Biochemist: The target is a UPF0033 domain-containing protein from Alphaproteobacteria.

Target sequence: MSEKTILDATGLKCPLPVLKLRKALEGLSIGEKIILHADDPVAPLDVEHFCKTAGHDLLNINQKENYVEFLISKN

Starting nanobody, numbered sequentially along its chain: QVQLQESGGGLVQPGGSLRLSCAASGFLSGNDLVYWVRQAPEKGLEWVSVIFGGGNKTVYADSVKGRFTVSRDNAKNTLYLQMNSLKPEDAAQYYCAKLGKGIRRRLTLVRGQGTQVTVSS

Predicted starting complex, target first:
């Protein structure tokens, strides 16, 4: 059973959600996935930029009532 | 697949108004996250506004709150940015940008060529 870590960055403003994501990805193996929650309006742009520049995959974004959920795969 | 084209920029005096348009040439889902962003010569890309889920929620950067308004015409597949009470610091190249679920495995930022807004006293 594949386990996905949920990383809660709600209440944090950029760059903090991406910094938290970067640190968490350092602990993962290539191919592992992580879920990030953030509510800063700019977080989707920052996460996309980070994944592009760091070489990770932003697989999906789901908007929830009070936050955005990101699915990221480590490469 | 989706292509975006901005228009409506121009020269205005401080305190003036402009309405920018963002025309999409492909299907623009109500679940897409769509931004207005801007870039001034000495600054990086700065977000201006975002429309969340189906267009029911719009959030603005503090620097434009109360002065700028986003609207969407679904029949025309077009977003608008109404800019009022323009200031010299609003001068920039304005882009609309989409970050949404793509055909491939990863999402990416797609934006048009931009439209220039110049504010001169």
């Amino acid at each position: 059973m594949s386990e996905k870590t949920i990383l809660d960055a709600t209440g944090l403003k950029c760059p903090l959600p991406v910094l938290k994501l970067r640190k968490a990805l350092e602990g993962l193996s290539i191919g592992e996935k992580i879920i990030l929650h953030a509510d800063d309006p700019v977080a989707p742009l920052d996460v996309e930029h980070f994944c592009k520049t760091a070489g990770h995959d932003l697989l999906n974004i789901n908007q929830k009532e009070n936050y955005v959920e990101f699915l990221i795969s480590k490469n | 697949q989706v292509q975006l084209q901005e228009s409506g920029g121009g020269l205005v005096q401080p305190g003036g108004s402009l309405r920018l348009s963002c025309a999409a040439s492909g299907f623009l889902s109500g679940n897409d996250l769509v931004y207005w962003v801007r870039q001034a010569p000495e600054k990086g890309l700065e977000w201006v506004s975002v429309i969340f889920g189906g267009g029911n929620k719009t959030v603005y950067a503090d620097s434009v709150k109360g002065r700028f308004t986003v609207s969407r015409d679904n029949a025309k597949n077009t977003l608008y940015l109404q800019m009022n009470s323009l200031k010299p610091e609003d001068a920039a190249q304005y882009y609309c940008a989409k970050l949404g679920k793509g055909i491939r495995r990863r999402l990416t930022l797609v934006r048009g060529q931009g439209t220039q807004v110049t504010v001169s006293s």

Structural biologist: All structures and binding changes here are computed predictions, with no confirmation by measurement.

Biochemist: What does F52Y+T58V do to the nanobody?

Structural biologist: It is predicted to improve binding and becomes the running best. In CDR2, Tyr52 rests against target Gln63 as phenylalanine did, while binder position 58 makes no lasting contact either way. The contacts don't explain the gain or single out either substitution.

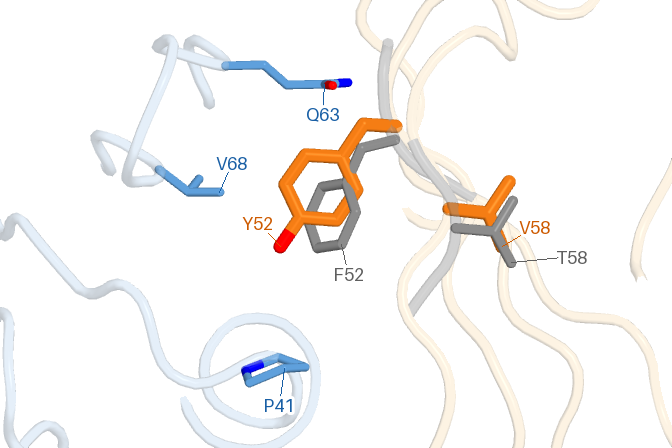
F52Y+T58V near target Pro41, Gln63 and Val68, with old side chains gray, new ones orange and target residues blue. In every panel, a dashed line is a polar contact in that particular model; the description keeps to bonds found in a majority of the models.

Biochemist: What about adding Y35M+L109I?

Structural biologist: Predicted affinity falls sharply. Binder Tyr35 normally hydrogen-bonds to the target's Pro41 backbone and lies against its Pro44 and Leu45, while the backbone of binder Leu109 bonds to target Glu48. This design cannot be placed reliably, so its contacts are unknown.

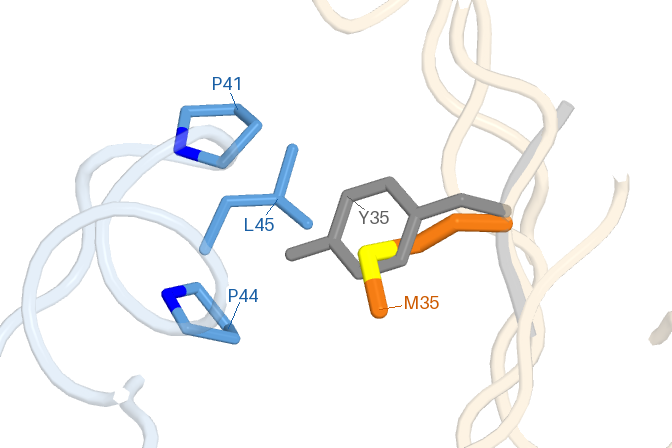
Y35M with target Pro41, Pro44 and Leu45.

Biochemist: And Y35F on its own?

Structural biologist: Predicted binding is about the same, so Tyr35 stays. Phenylalanine gives up the hydrogen bond but still covers target Pro44 and Leu45, and binder Val50 now meets target Pro41. The ring probably matters more than the hydroxyl.

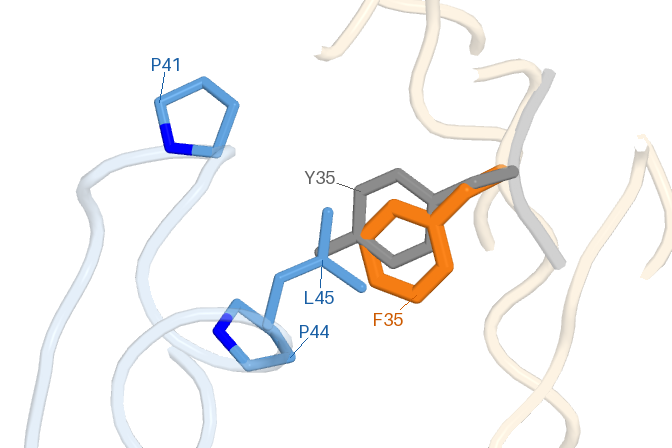
Y35F beside target Pro41, Pro44 and Leu45.

Biochemist: How does L107W fare in CDR3?

Structural biologist: The calculation favors it, and it joins the running best. Like leucine, tryptophan makes a backbone-to-backbone hydrogen bond with target Leu58 and lies along that strand's Leu58, Asn60 and Ile61. Its broad ring may cover the strand better, though it gains no new partner. Contact with target Leu59 disappears, as does binder Asn31's bond to target Ile61.

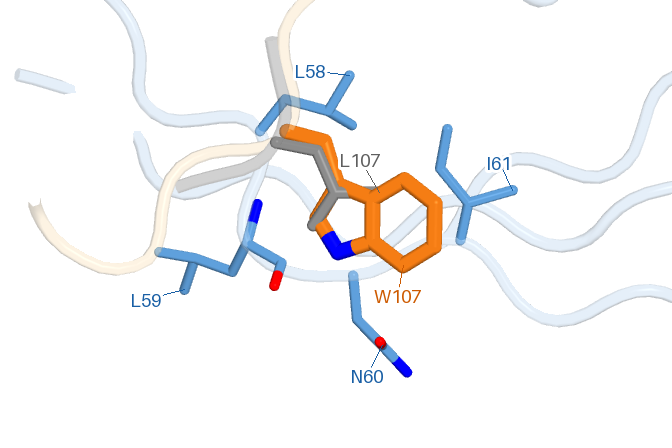
L107W along target Leu58, Leu59, Asn60 and Ile61.

Biochemist: What happens with L33G+G53D?

Structural biologist: This design is predicted to bind far more weakly than the running best. Binder Leu33 touches target Pro44 and Gln63, and the backbone of binder Gly53 hydrogen-bonds to that glutamine. Neither replacement holds a contact. Glycine may leave a hydrophobic gap and aspartate may unsettle CDR2, but their effects can't be separated.

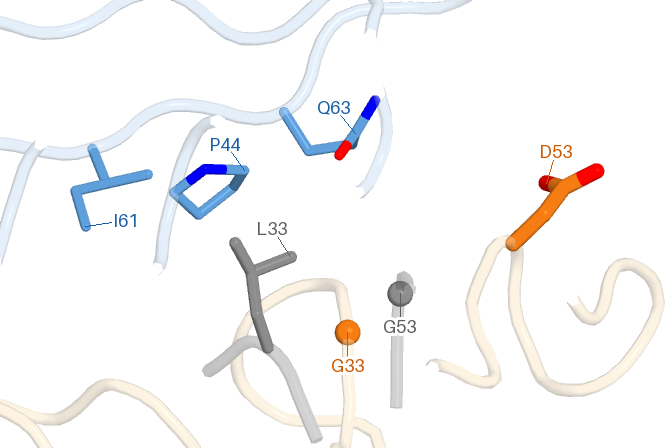
L33G+G53D with target Pro44, Ile61 and Gln63.

Biochemist: And Y52S+W107V?

Structural biologist: Predicted affinity hardly moves, so the running best stands. Ser52 loses tyrosine's contact with target Gln63, while Val107 keeps tryptophan's backbone bond and strand partners. Several CDR1 contacts rearrange too. Apparently neither large ring is indispensable.

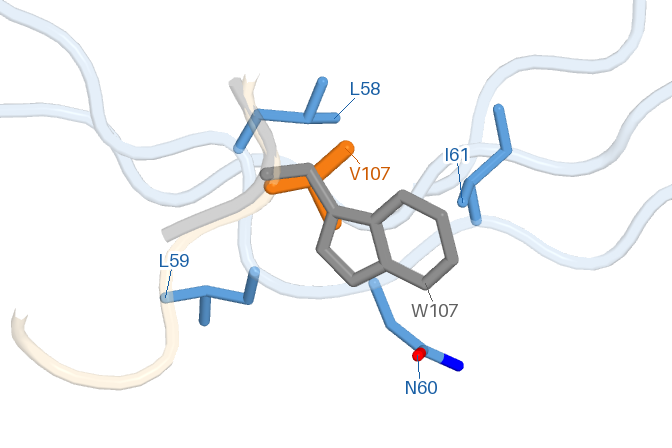
W107V against target Leu58, Leu59, Asn60 and Ile61.

Biochemist: What comes of Y35W+W107G?

Structural biologist: It is strongly disfavored by the calculation, and no dependable bound arrangement emerges. Tryptophan might crowd tyrosine's place by target Pro41 and Leu45, while glycine removes the side chain covering the target's Leu58 strand. Either could be responsible.

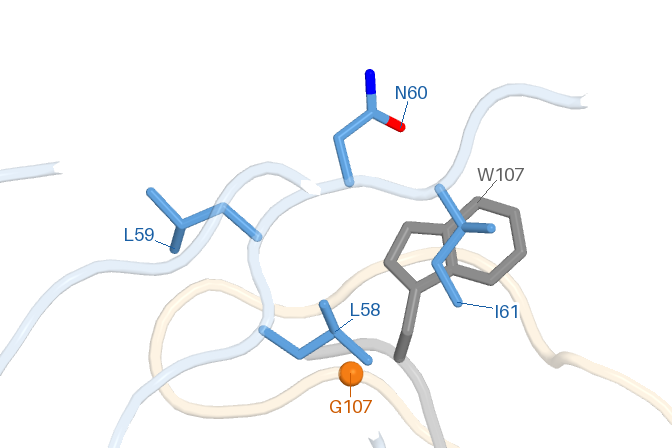
W107G with target Leu58, Leu59, Asn60 and Ile61.

Biochemist: How about Y52S+R106D?

Structural biologist: The pair is predicted to impair binding severely. Binder Arg106 only grazes target Asp57 and Leu58, but aspartate there brings like charges together. Ser52 again loses target Gln63, as do the backbones of binder Asn31 and Gly53. Since Y52S is tolerated alongside W107V, repulsion from Asp57 is a plausible cause, though not an isolated one.

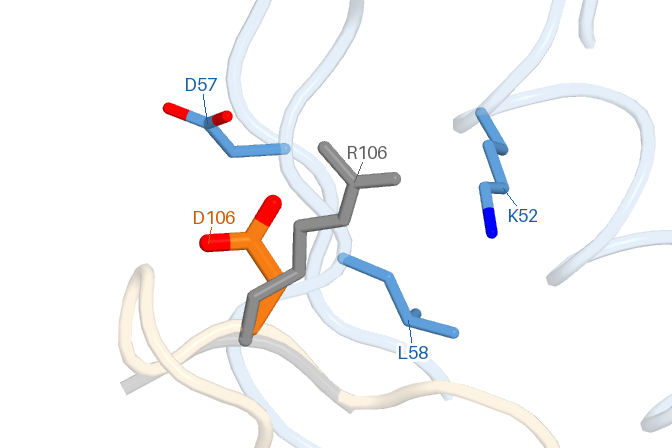
R106D near target Lys52, Asp57 and Leu58.

Biochemist: What does L33W+Y52T give?

Structural biologist: Predicted affinity falls. Trp33 keeps leucine's partners and adds target Ile61 and Val68, but Thr52 only skims target Gln63, and binder Asn31 and Gly53 lose their backbone bonds to it. The extra bulk may displace the loops around that glutamine.

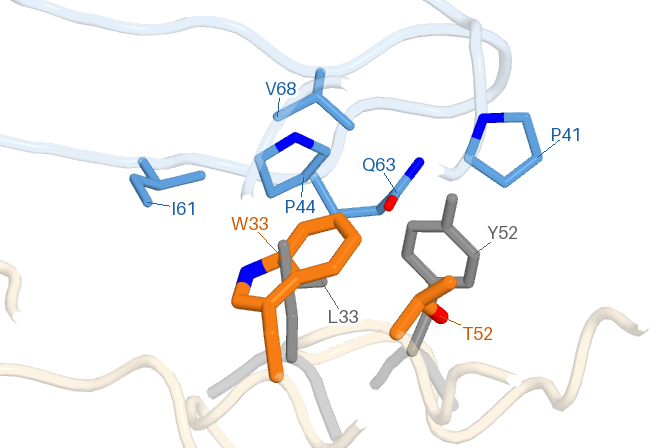
L33W+Y52T among target Pro41, Pro44, Ile61, Gln63 and Val68.

Biochemist: And T108E?

Structural biologist: The calculation shows no real preference, so it isn't kept. Threonine and glutamate both merely brush target Glu48, perhaps too loosely for the added negative charge to matter.

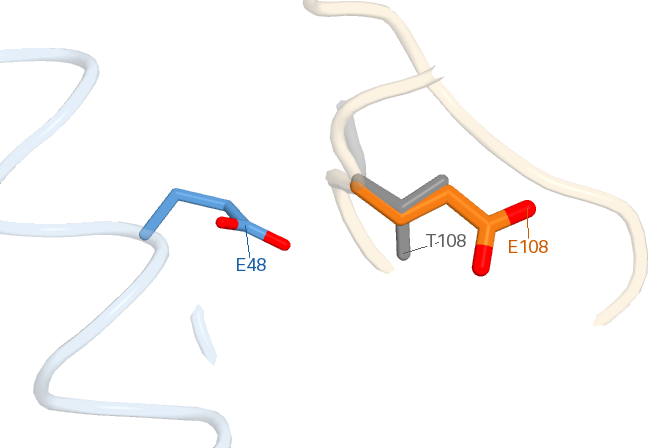
T108E beside target Glu48.

Biochemist: What about G100A+W107V?

Structural biologist: Predicted binding stays level, and the running best is unchanged. Binder position 100 has no persistent target contact with either residue. Val107 again preserves the strand contacts, suggesting that a compact hydrophobic side chain is enough.

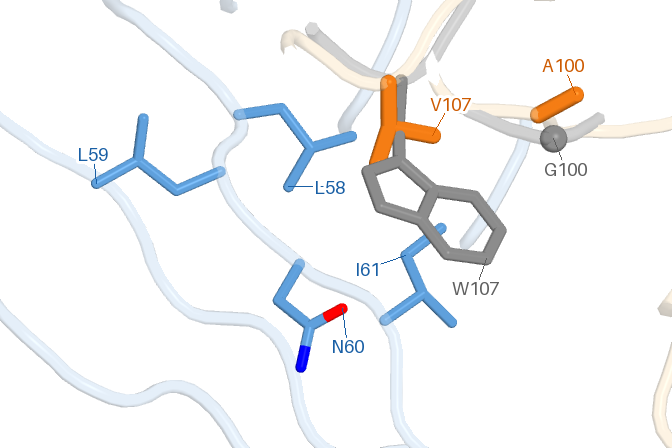
G100A+W107V with target Leu58, Leu59, Asn60 and Ile61.

Biochemist: And W107V+T108R?

Structural biologist: This design is predicted to bind more tightly and becomes the running best. Val107 holds the same strand, and Arg108, like threonine, only grazes target Glu48. In CDR1, Gly30 gains a hydrogen bond to target Gln63, and Asn31 and Leu33 engage target Ile61, which binder Leu99 releases. Arginine may suit the nearby acid, but no design tests it alone.

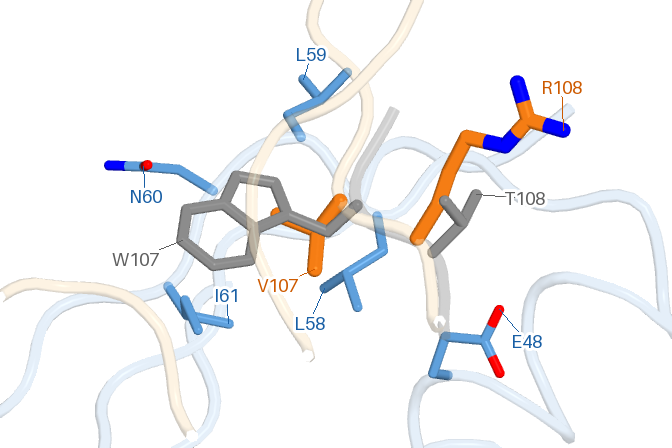
W107V+T108R near target Glu48 and Leu58 through Ile61.

Biochemist: From there, what does N31Y+G53Q do?

Structural biologist: It is predicted to impair binding. Binder Asn31 hydrogen-bonds to the backbone of target Ile61 and Gln63, whereas tyrosine finds no stable contact. The backbone bonds from binder positions 30 and 53 to Gln63 also go. Larger side chains probably fit this close polar network poorly.

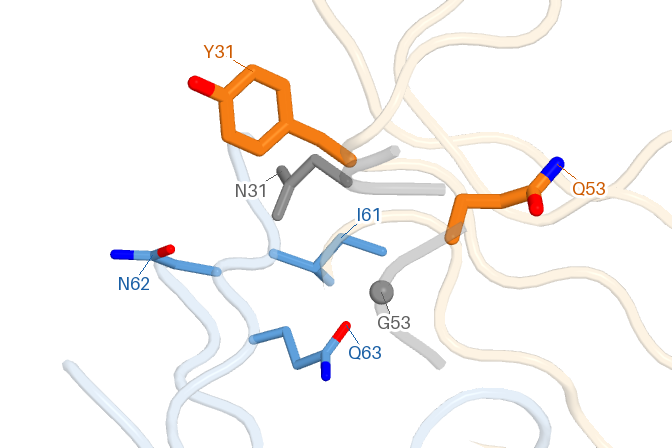
N31Y+G53Q with target Ile61, Asn62 and Gln63.

Biochemist: How does I103S compare?

Structural biologist: Predicted affinity is essentially unchanged, and Ile103 stays. Neither side chain at this CDR3 position settles against the target, which fits that result.

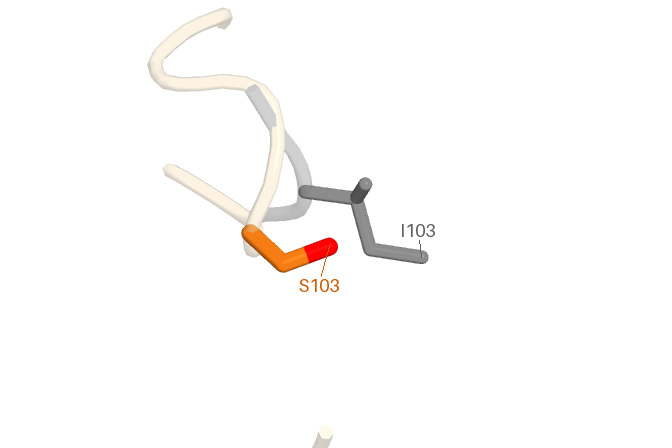
I103S, with no target residue near enough to draw.

Biochemist: What about Y35A?

Structural biologist: Predicted affinity falls steeply. Alanine loses the bond to target Pro41 and scarcely reaches target Leu45. Binder Leu109 also loses Leu45, and binder Asn31 and Asp32 give up hydrogen bonds. With phenylalanine tolerated, this suggests that the ring fills a space and supports neighboring contacts.

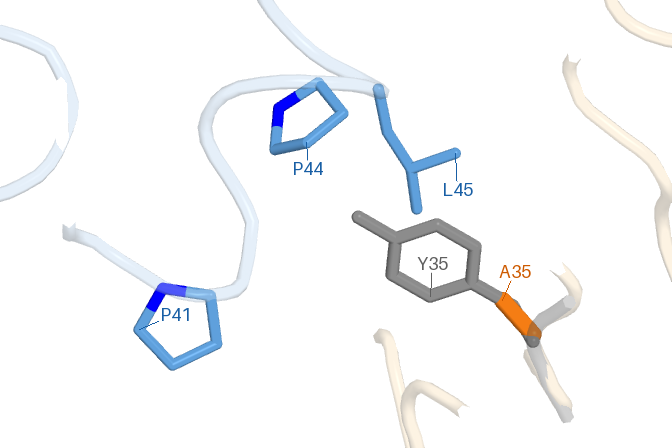
Y35A facing target Pro41, Pro44 and Leu45.

Biochemist: And Y35I+G53H?

Structural biologist: The calculation disfavors it. Ile35 still touches target Leu45 but lacks the bond to target Pro41, while His53 keeps the backbone bond to target Gln63 and also leans on it. Isoleucine may replace a flat ring imperfectly, though histidine could contribute to the loss.

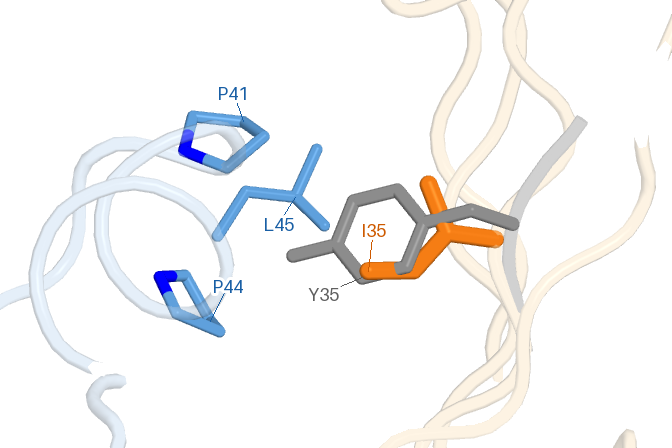
Y35I with target Pro41, Pro44 and Leu45.

Biochemist: Which design is best overall?

Structural biologist: The one carrying F52Y+T58V+L107V+T108R, which is predicted to bind far more tightly than the start, with a confidently modelled interface.

Its sequence: QVQLQESGGGLVQPGGSLRLSCAASGFLSGNDLVYWVRQAPEKGLEWVSVIYGGGNKVVYADSVKGRFTVSRDNAKNTLYLQMNSLKPEDAAQYYCAKLGKGIRRRVRLVRGQGTQVTVSS

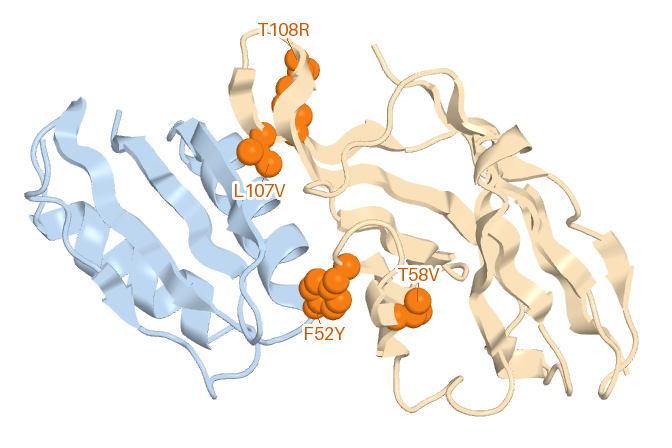
The final complex, with the target pale blue, the binder pale orange and side chains that differ from the start as orange spheres.

Biochemist: So what does this target want from a binder?

Structural biologist: The predictions favor hydrophobic cover over the target's Pro41, Val42, Pro44 and Leu45, supplied by binder Leu33, Trp47, Leu99, Leu109 and a tyrosine or phenylalanine at 35. They favor a backbone bond from binder position 107 to target Leu58, with tryptophan or valine lying along the strand. Around target Gln63, they favor keeping the hydrogen bonds from binder residues 30 to 32 and Gly53.

Positive charge appears to suit the target's acids: binder Arg106 forms a salt bridge with target Asp57 in the final model, and binder Arg108 sits near target Glu48. Binder Tyr52 and Val58 are favored as a pair.

The clearest thing to avoid is cutting binder Tyr35 down to alanine. Judging from paired substitutions only, the predictions also discourage aspartate at binder position 106, glycine at 107, glycine or tryptophan at 33, and larger residues at 31 and 53.